# Substitutions in a minibinder against a polyketide cyclase family protein

The target is a Pseudomonadota protein annotated as "polyketide cyclase / dehydrase and lipid transport".

Target sequence: MSTNNFATQSSPSAIHWPDEFRPGRVPIHIRNELNVRASPDSVWQVLIDAQRWPSFYPQASEVDLGGATTLEQDLNFSWKTMGLRINCNVREFEPESRLAWDAKGVGTWAYHAWLITPTATGCHVLTEETQHGWLCRLGQLMMPGSLHIKWHQVWLEKLELEAQCLDAGKNGH

Starting binder sequence: DVLFEEAYESDTSRLRFRLERDGNRFYLYLYFYINGDLDSSIEFEYYFDDDDDDDDDRFSDRLRRLLREFRDEFIDDFRDFFR

Predicted structure:
Amino acid sequence: MSTNNFATQSSPSAIHWPDEFRPGRVPIHIRNELNVRASPDSVWQVLIDAQRWPSFYPQASEVDLGGATTLEQDLNFSWKTMGLRINCNVREFEPESRLAWDAKGVGTWAYHAWLITPTATGCHVLTEETQHGWLCRLGQLMMPGSLHIKWHQVWLEKLELEAQCLDAGKNGH
Amino acid sequence: DVLFEEAYESDTSRLRFRLERDGNRFYLYLYFYINGDLDSSIEFEYYFDDDDDDDDDRFSDRLRRLLREFRDEFIDDFRDFFR
């Protein structure tokens, strides 16, 4: 599977979904990707350093890792995004490759997963999220079109910039 | 213009809804409180043009009905969410 990236990229089920969060079983499925010109290691380091997300991602604030320095397997953490406080647990943590958490907020239950795959020029980053709950249904009624798709693409672009800085800074500290 | 404002409460939480209109836009604000402190604040915006067949009363009534339908889910969700 690792030898045929373009055949398995974006294929169904590249993400290890829990059954209750599988696309098609819930009303909301958000998928974004970017070919990132930065090392998998630097992308990973930026991604798991959740306390720094507010410094580069406008929709992140009030991150609380409960005393941990970075994300880690089974960590309970919370943060705010798009006005909603969510309480999360890290369910998958494979360094430089996979990160996933489930999340609960008022009226919203979600699963958010990341997959980093090395490429010749850096890495491919896939991020997908599924959601359900009454707040999600209300949001679909009031604001058609996915605001999450827009902001998740911004998140990927900001991750790339931060990772490029980290790559460059490895020669000078 | 504020078209309506309602609140749903449990022992430790309060969810307040406020619907406003400004021109061709409706704004629905949701405020969620835990033990009196503001926990989450969410805004939805709905735009319609002059050809839209909705009016203030009909839209407000549809939204009130949906919020009442969600009330029991909201109360159960909050009790489970913050236990």

All structures and binding effects here are computed predictions, and none is an experimental measurement.

## 1. D39I/D77G

Summary for D39I/D77G: a large predicted setback from the starting design. Originally, Asp39 on binder strand 4 forms a salt bridge with target Arg85, while Asp77 on the binder helix rests against target Trp109 and hydrogen-bonds to Trp134. Neither replacement can make those polar interactions, and glycine tends to destabilize helices. The variant has no reliable bound pose, and either substitution could be responsible.

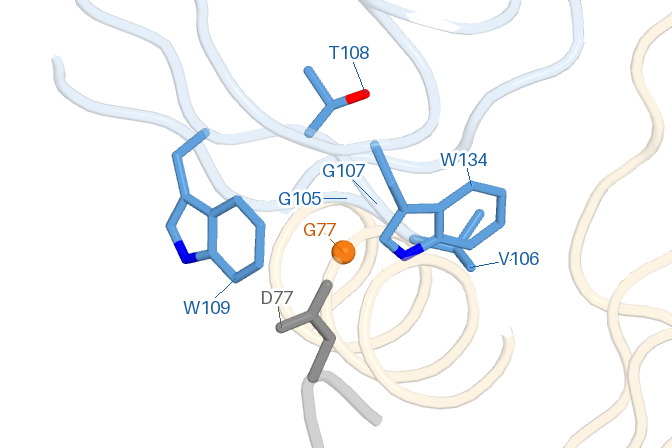
D77G, overlaid on the earlier pose, with the old residue gray, the new one orange, and target residues including Trp109 and Trp134 blue. Here and below, any dashes link polar atoms that lie close in one sampled model; the discussion ignores those that don't recur across predictions.

## 2. S40E/F78L

Affinity annotation (S40E/F78L): a steep predicted decline from the running best, still the starting design. Ser40 on binder strand 4 sits against target Leu84 and hydrogen-bonds to the Arg85 backbone, whereas the binder's helical Phe78 has no consistent target contact. A long, charged glutamate may fit poorly in serine's place, but the variant cannot be placed on the target with confidence, so that remains a guess.

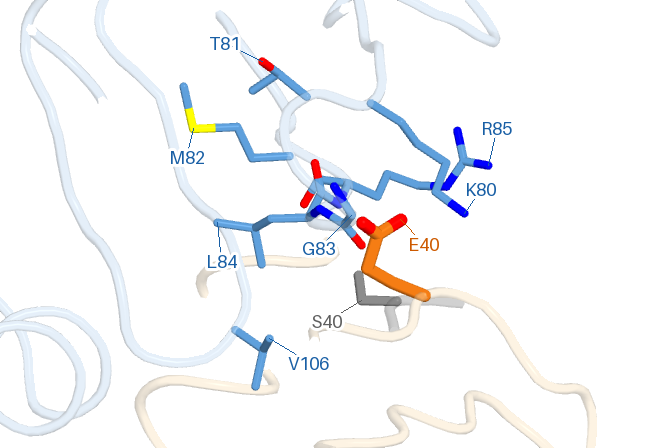
S40E, overlaid on the earlier pose, near target Lys80, Leu84 and Arg85.

## 3. L30H/F81W

Here's the takeaway for L30H/F81W: predicted binding deteriorates sharply. Leu30 on binder strand 3 normally meets target Trp134 and Leu138, and Phe81, near the end of the binder helix, lies against target Lys104 and Gly105. No dependable pose emerges afterward. Burying a polar histidine could be costly, as could accommodating the larger tryptophan.

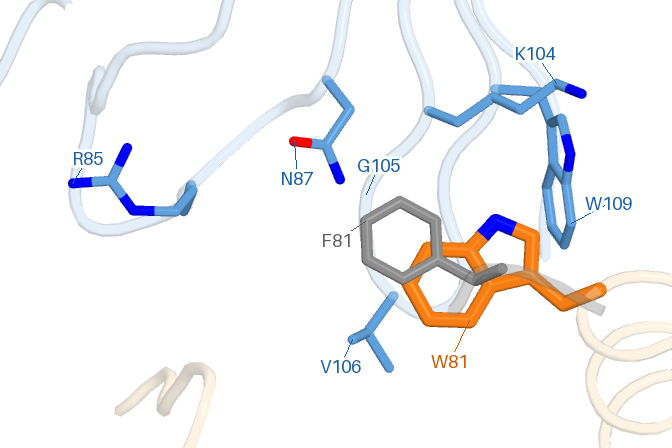
F81W with target Arg85, Lys104, Gly105 and their neighbors.

## 4. S40T

Summary for S40T: a large setback in predicted binding. Threonine keeps a hydroxyl like the one binder Ser40 offers the target Arg85 backbone, yet this substitution alone leaves no trustworthy pose. The likely reading is that the space beside target Leu84 is too tight for an extra methyl, or that branching misdirects the hydroxyl.

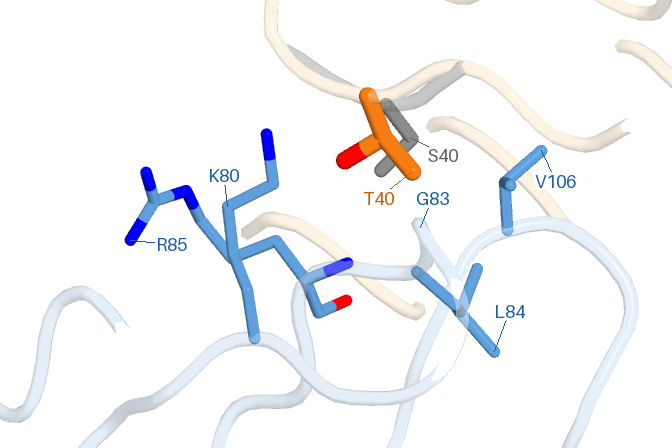
S40T, overlaid on the earlier pose, beside target Gly83, Leu84 and Arg85.

## 5. F78M

Affinity annotation (F78M): a predicted improvement over the running best. Where binder Phe78 has no lasting contact, methionine just grazes target Val106. Elsewhere, binder Leu63 gains target Met142 and binder Glu73 gains target Trp134, while binder Phe81 leaves target Lys104. A flexible side chain may let the helix settle more comfortably. F78M is carried forward.

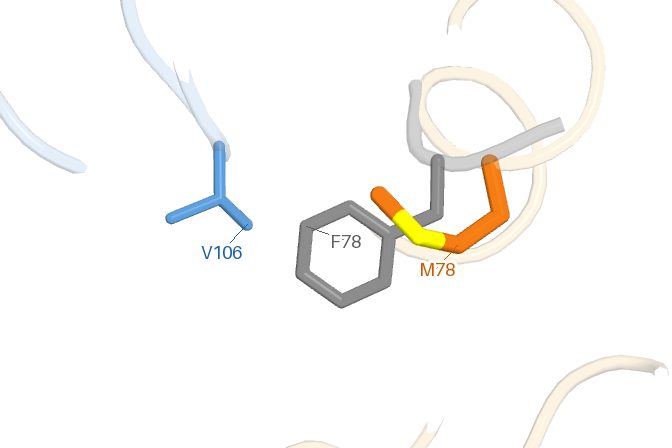
F78M with target Val106.

## 6. L28M

Here's the takeaway for L28M: modelled binding deteriorates. Leu28 on binder strand 3 contacts target Leu138 and Met142, and methionine keeps both while adding Leu135. Neighboring contacts shuffle, with binder Leu15 trading target Trp134 for Val106 and binder Ile42 losing target Leu84. The longer side chain may disturb the surrounding fit, and it is not kept.

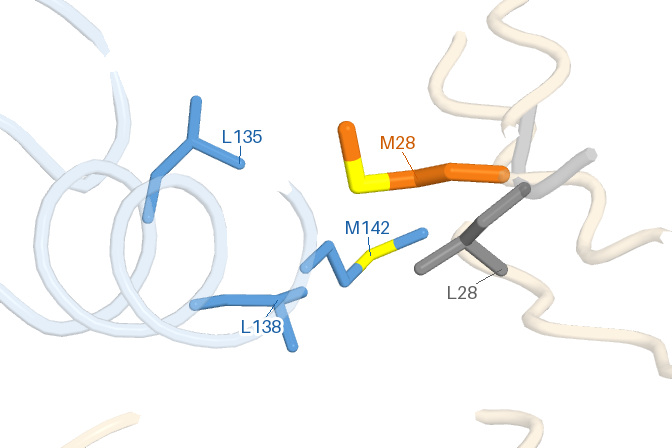
L28M with target Leu135, Leu138 and Met142.

## 7. Y46R/F48L/L66F

Summary for Y46R/F48L/L66F: a predicted improvement. On binder strand 4, Arg46 retains tyrosine's contact with target Met142 and adds a hydrogen bond to the Leu141 backbone. On the binder helix, Leu66 reaches only target Leu141, but the broader phenylalanine also covers Arg137 and Leu138. Binder loop position 48 has no regular contact either way. The hydrogen bond and the wider packing are both plausible contributors, and all three substitutions join the running best.

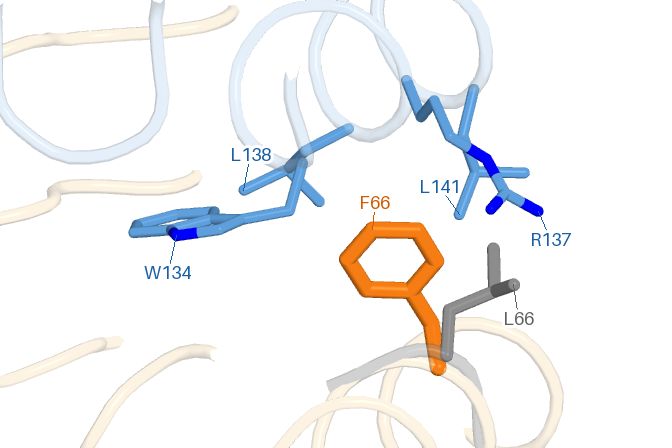
L66F with target Trp134, Arg137, Leu138 and Leu141.

## 8. R46L/E73F/F81H

Affinity annotation (R46L/E73F/F81H): a predicted decline from the running best. Binder Leu46 still meets target Met142 but cannot hydrogen-bond to the Leu141 backbone through its side chain. Binder Phe73 only brushes target Trp134, which glutamate lies against, and binder His81 gives up phenylalanine's contacts with target Gly105 and Val106. Any of these losses could matter, and the set is dropped.

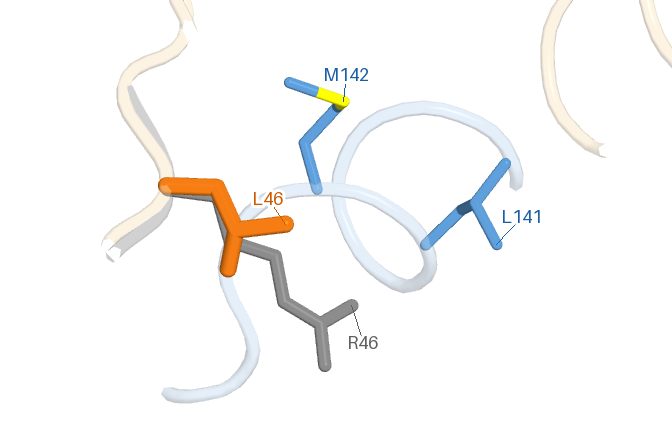
R46L with target Leu141 and Met142.

## 9. F32L

Here's the takeaway for F32L: computed binding weakens. Either residue at this position on binder strand 3 touches target Val106. With leucine, however, binder Asp39 loses its salt bridge to target Arg85 and binder Leu15 loses target Trp134, despite gains elsewhere. The ring may help hold the sheet in position, and Phe32 stays.

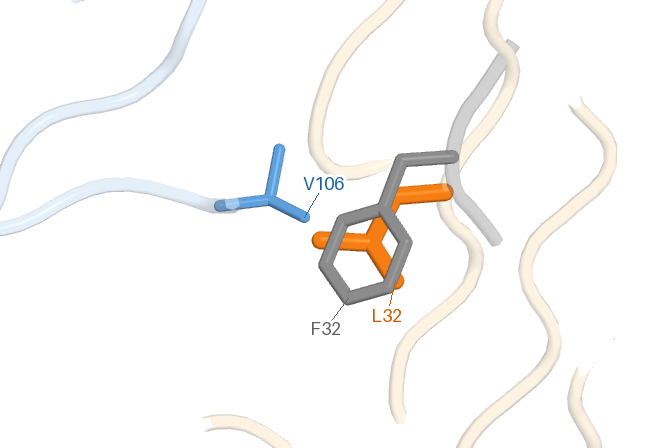
F32L with target Val106.

## 10. F17A

Summary for F17A: a predicted setback. In the running best, Phe17 on binder strand 2 leans on target Trp134 and Leu138, and alanine reaches neither. Binder Leu30 and Phe32 shift their contacts around that patch, but apparently cannot replace the lost hydrophobic surface. Phe17 is retained.

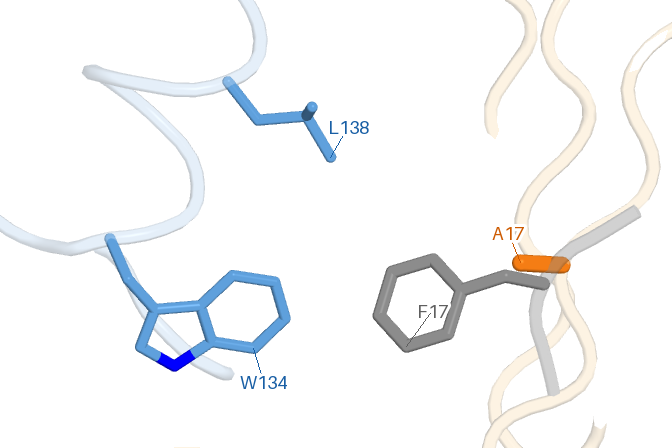
F17A with target Trp134 and Leu138.

## 11. F70Y

Affinity annotation (F70Y): a modelled improvement over the running best. On the binder helix, Phe70 lies against target Arg137, whereas tyrosine lies against Trp134. Binder Leu15 also gains target Val106, and binder Ile42 gains target Leu135. The new hydroxyl shows no hydrogen bond to the target, so repacking is the likelier explanation. F70Y is carried forward.

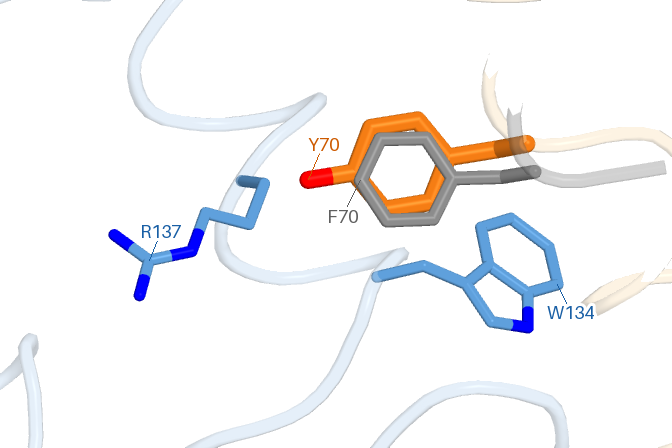
F70Y with target Trp134 and Arg137.

## 12. F17V/I42V/D77M

Here's the takeaway for F17V/I42V/D77M: predicted binding deteriorates greatly. Binder Val17 loses target Trp134 and Leu138, as alanine does, and binder Val42 keeps target Leu84 but loses Leu135. Binder Met77 replaces aspartate's hydrogen bond to target Trp134 with simple packing. Shrinking position 17 probably contributes, and the missing hydrogen bond may add to the cost. None is kept.

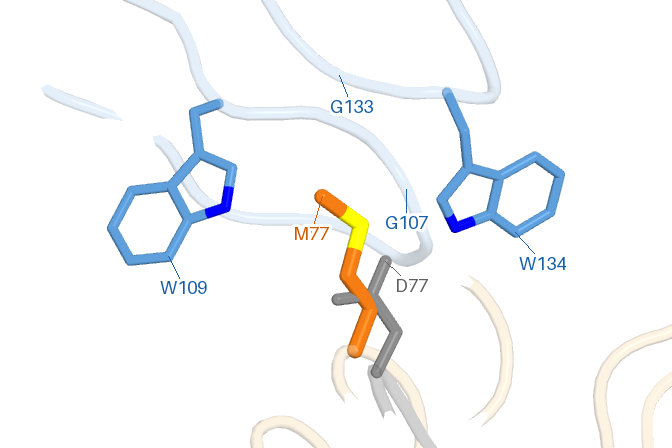
D77M with target Gly107, Trp109, Gly133 and Trp134.

## 13. S41V

Summary for S41V: a setback in modelled binding. Ser41 on binder strand 4 forms a backbone-to-backbone hydrogen bond with target Gly83, which valine merely skims. Next door, binder Asp39 and Ser40 lose their packing against target Arg85 and Leu84, respectively. Valine usually suits strands, but here its branched side chain may nudge the backbone out of alignment. Ser41 stays.

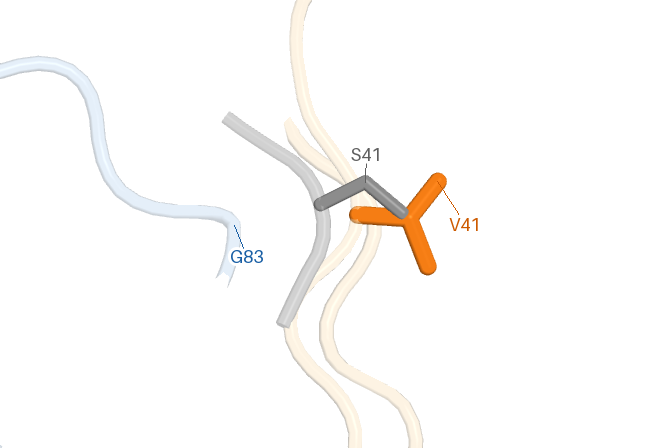
S41V with target Gly83.

## 14. I42V/D55V

Affinity annotation (I42V/D55V): no real predicted departure from the running best, which stays in place. Binder Val42 again keeps target Leu84 and loses Leu135, while binder loop position 55 has no persistent contact before or after. That Leu135 contact looks dispensable, which suggests the large drop in variant 12 owes more to F17V, D77M or both.

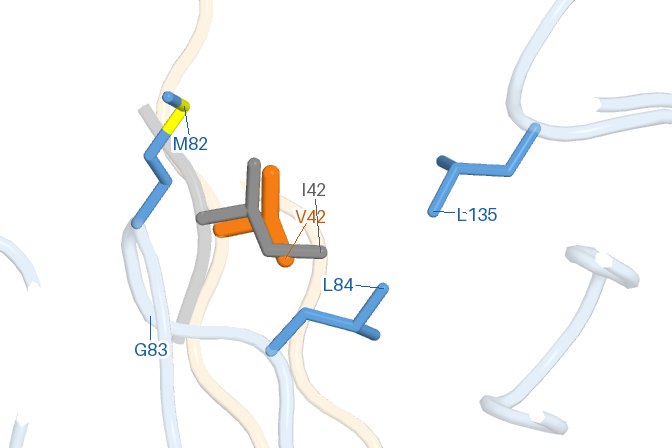
I42V with target Met82, Gly83, Leu84 and Leu135.

## 15. S40D/F66V/E73D

Here's the takeaway for S40D/F66V/E73D: expected binding falls steeply. Binder Asp40 gains a salt bridge to target Lys80 but gives up serine's contacts with Leu84 and the Arg85 backbone. Binder Val66 keeps target Leu138 and Leu141 but loses Arg137, and binder position 73 only grazes target Trp134 with either acid. The new salt bridge apparently cannot offset the losses, though the blame cannot be divided. The running best is unchanged.

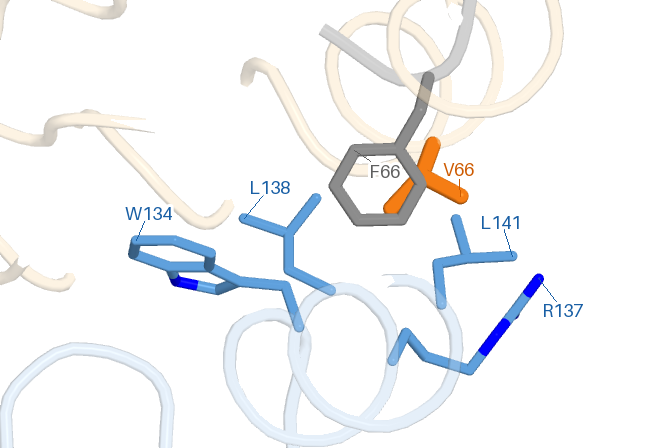
F66V with target Trp134, Arg137, Leu138 and Leu141.

## 16. R68D/F82Y

Summary for R68D/F82Y: a predicted improvement. At the end of the binder helix, Tyr82 settles against target Val106, where phenylalanine has no stable contact. Binder Leu30, Phe32 and Phe81 also pick up target Leu138, Leu84 and Arg85, respectively. Binder position 68, on the same helix, makes no sustained contact either way, but its charge reversal could act indirectly, so neither substitution gets sole credit. Both are kept.

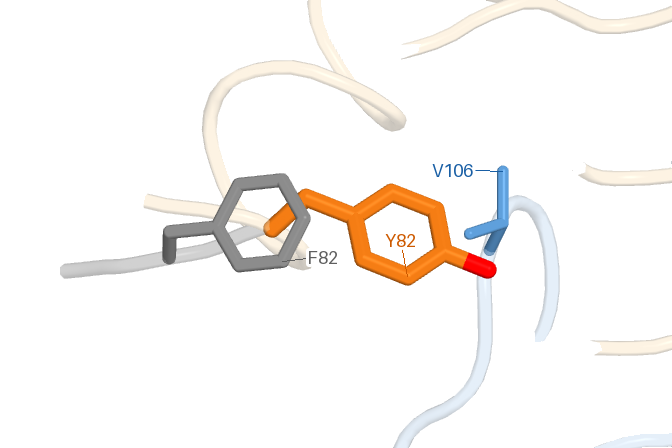
F82Y with target Val106, the old binder overlaid on the new pose.

## The final design and what the target wants

Variant 16 is the overall best, carrying Y46R/F48L/L66F/R68D/F70Y/F78M/F82Y. It is predicted to bind far better than the start, with a confidently modelled interface.

Final binder sequence: DVLFEEAYESDTSRLRFRLERDGNRFYLYLYFYINGDLDSSIEFERYLDDDDDDDDDRFSDRLRRFLDEYRDEFIDDMRDFYR

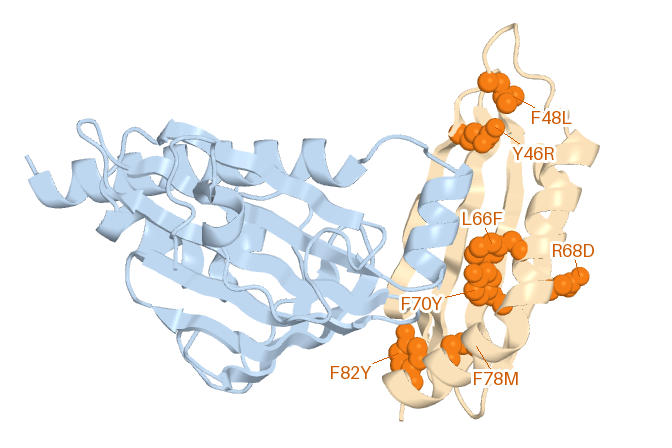
The whole final complex, with the target pale blue, the binder pale orange, and side chains that differ from the start as orange spheres.

The predictions favor broad hydrophobic coverage of the target helix from Trp134 to Met142, supplied by binder Leu15, Leu28, Leu30, Phe44, Phe59, Phe66, Tyr70 and Phe74. They also favor phenylalanine at binder position 17, although its contacts appear in intermediate designs and not in the final one. Around this patch, the preferred designs have polar partners: binder Arg46 for the target Leu141 backbone, and binder Asp77 for target Trp134.

Along target Gly83 to Arg85, the predictions favor a closely fitted binder strand, with acidic Asp39, small serines at 40 and 41, and isoleucine or valine at 42. Near target Val106, they favor aromatic binder residues at 32, 81 and 82, with methionine at 78.

The clearest things to avoid in the binder, by these predictions, are branching at 40 or 41, smaller side chains at 17 or 32, and methionine at 28. Acids at 40, histidine at 30, and replacements of Asp39, Asp77 or Phe81 also look unfavorable, though that evidence comes only from combined substitutions.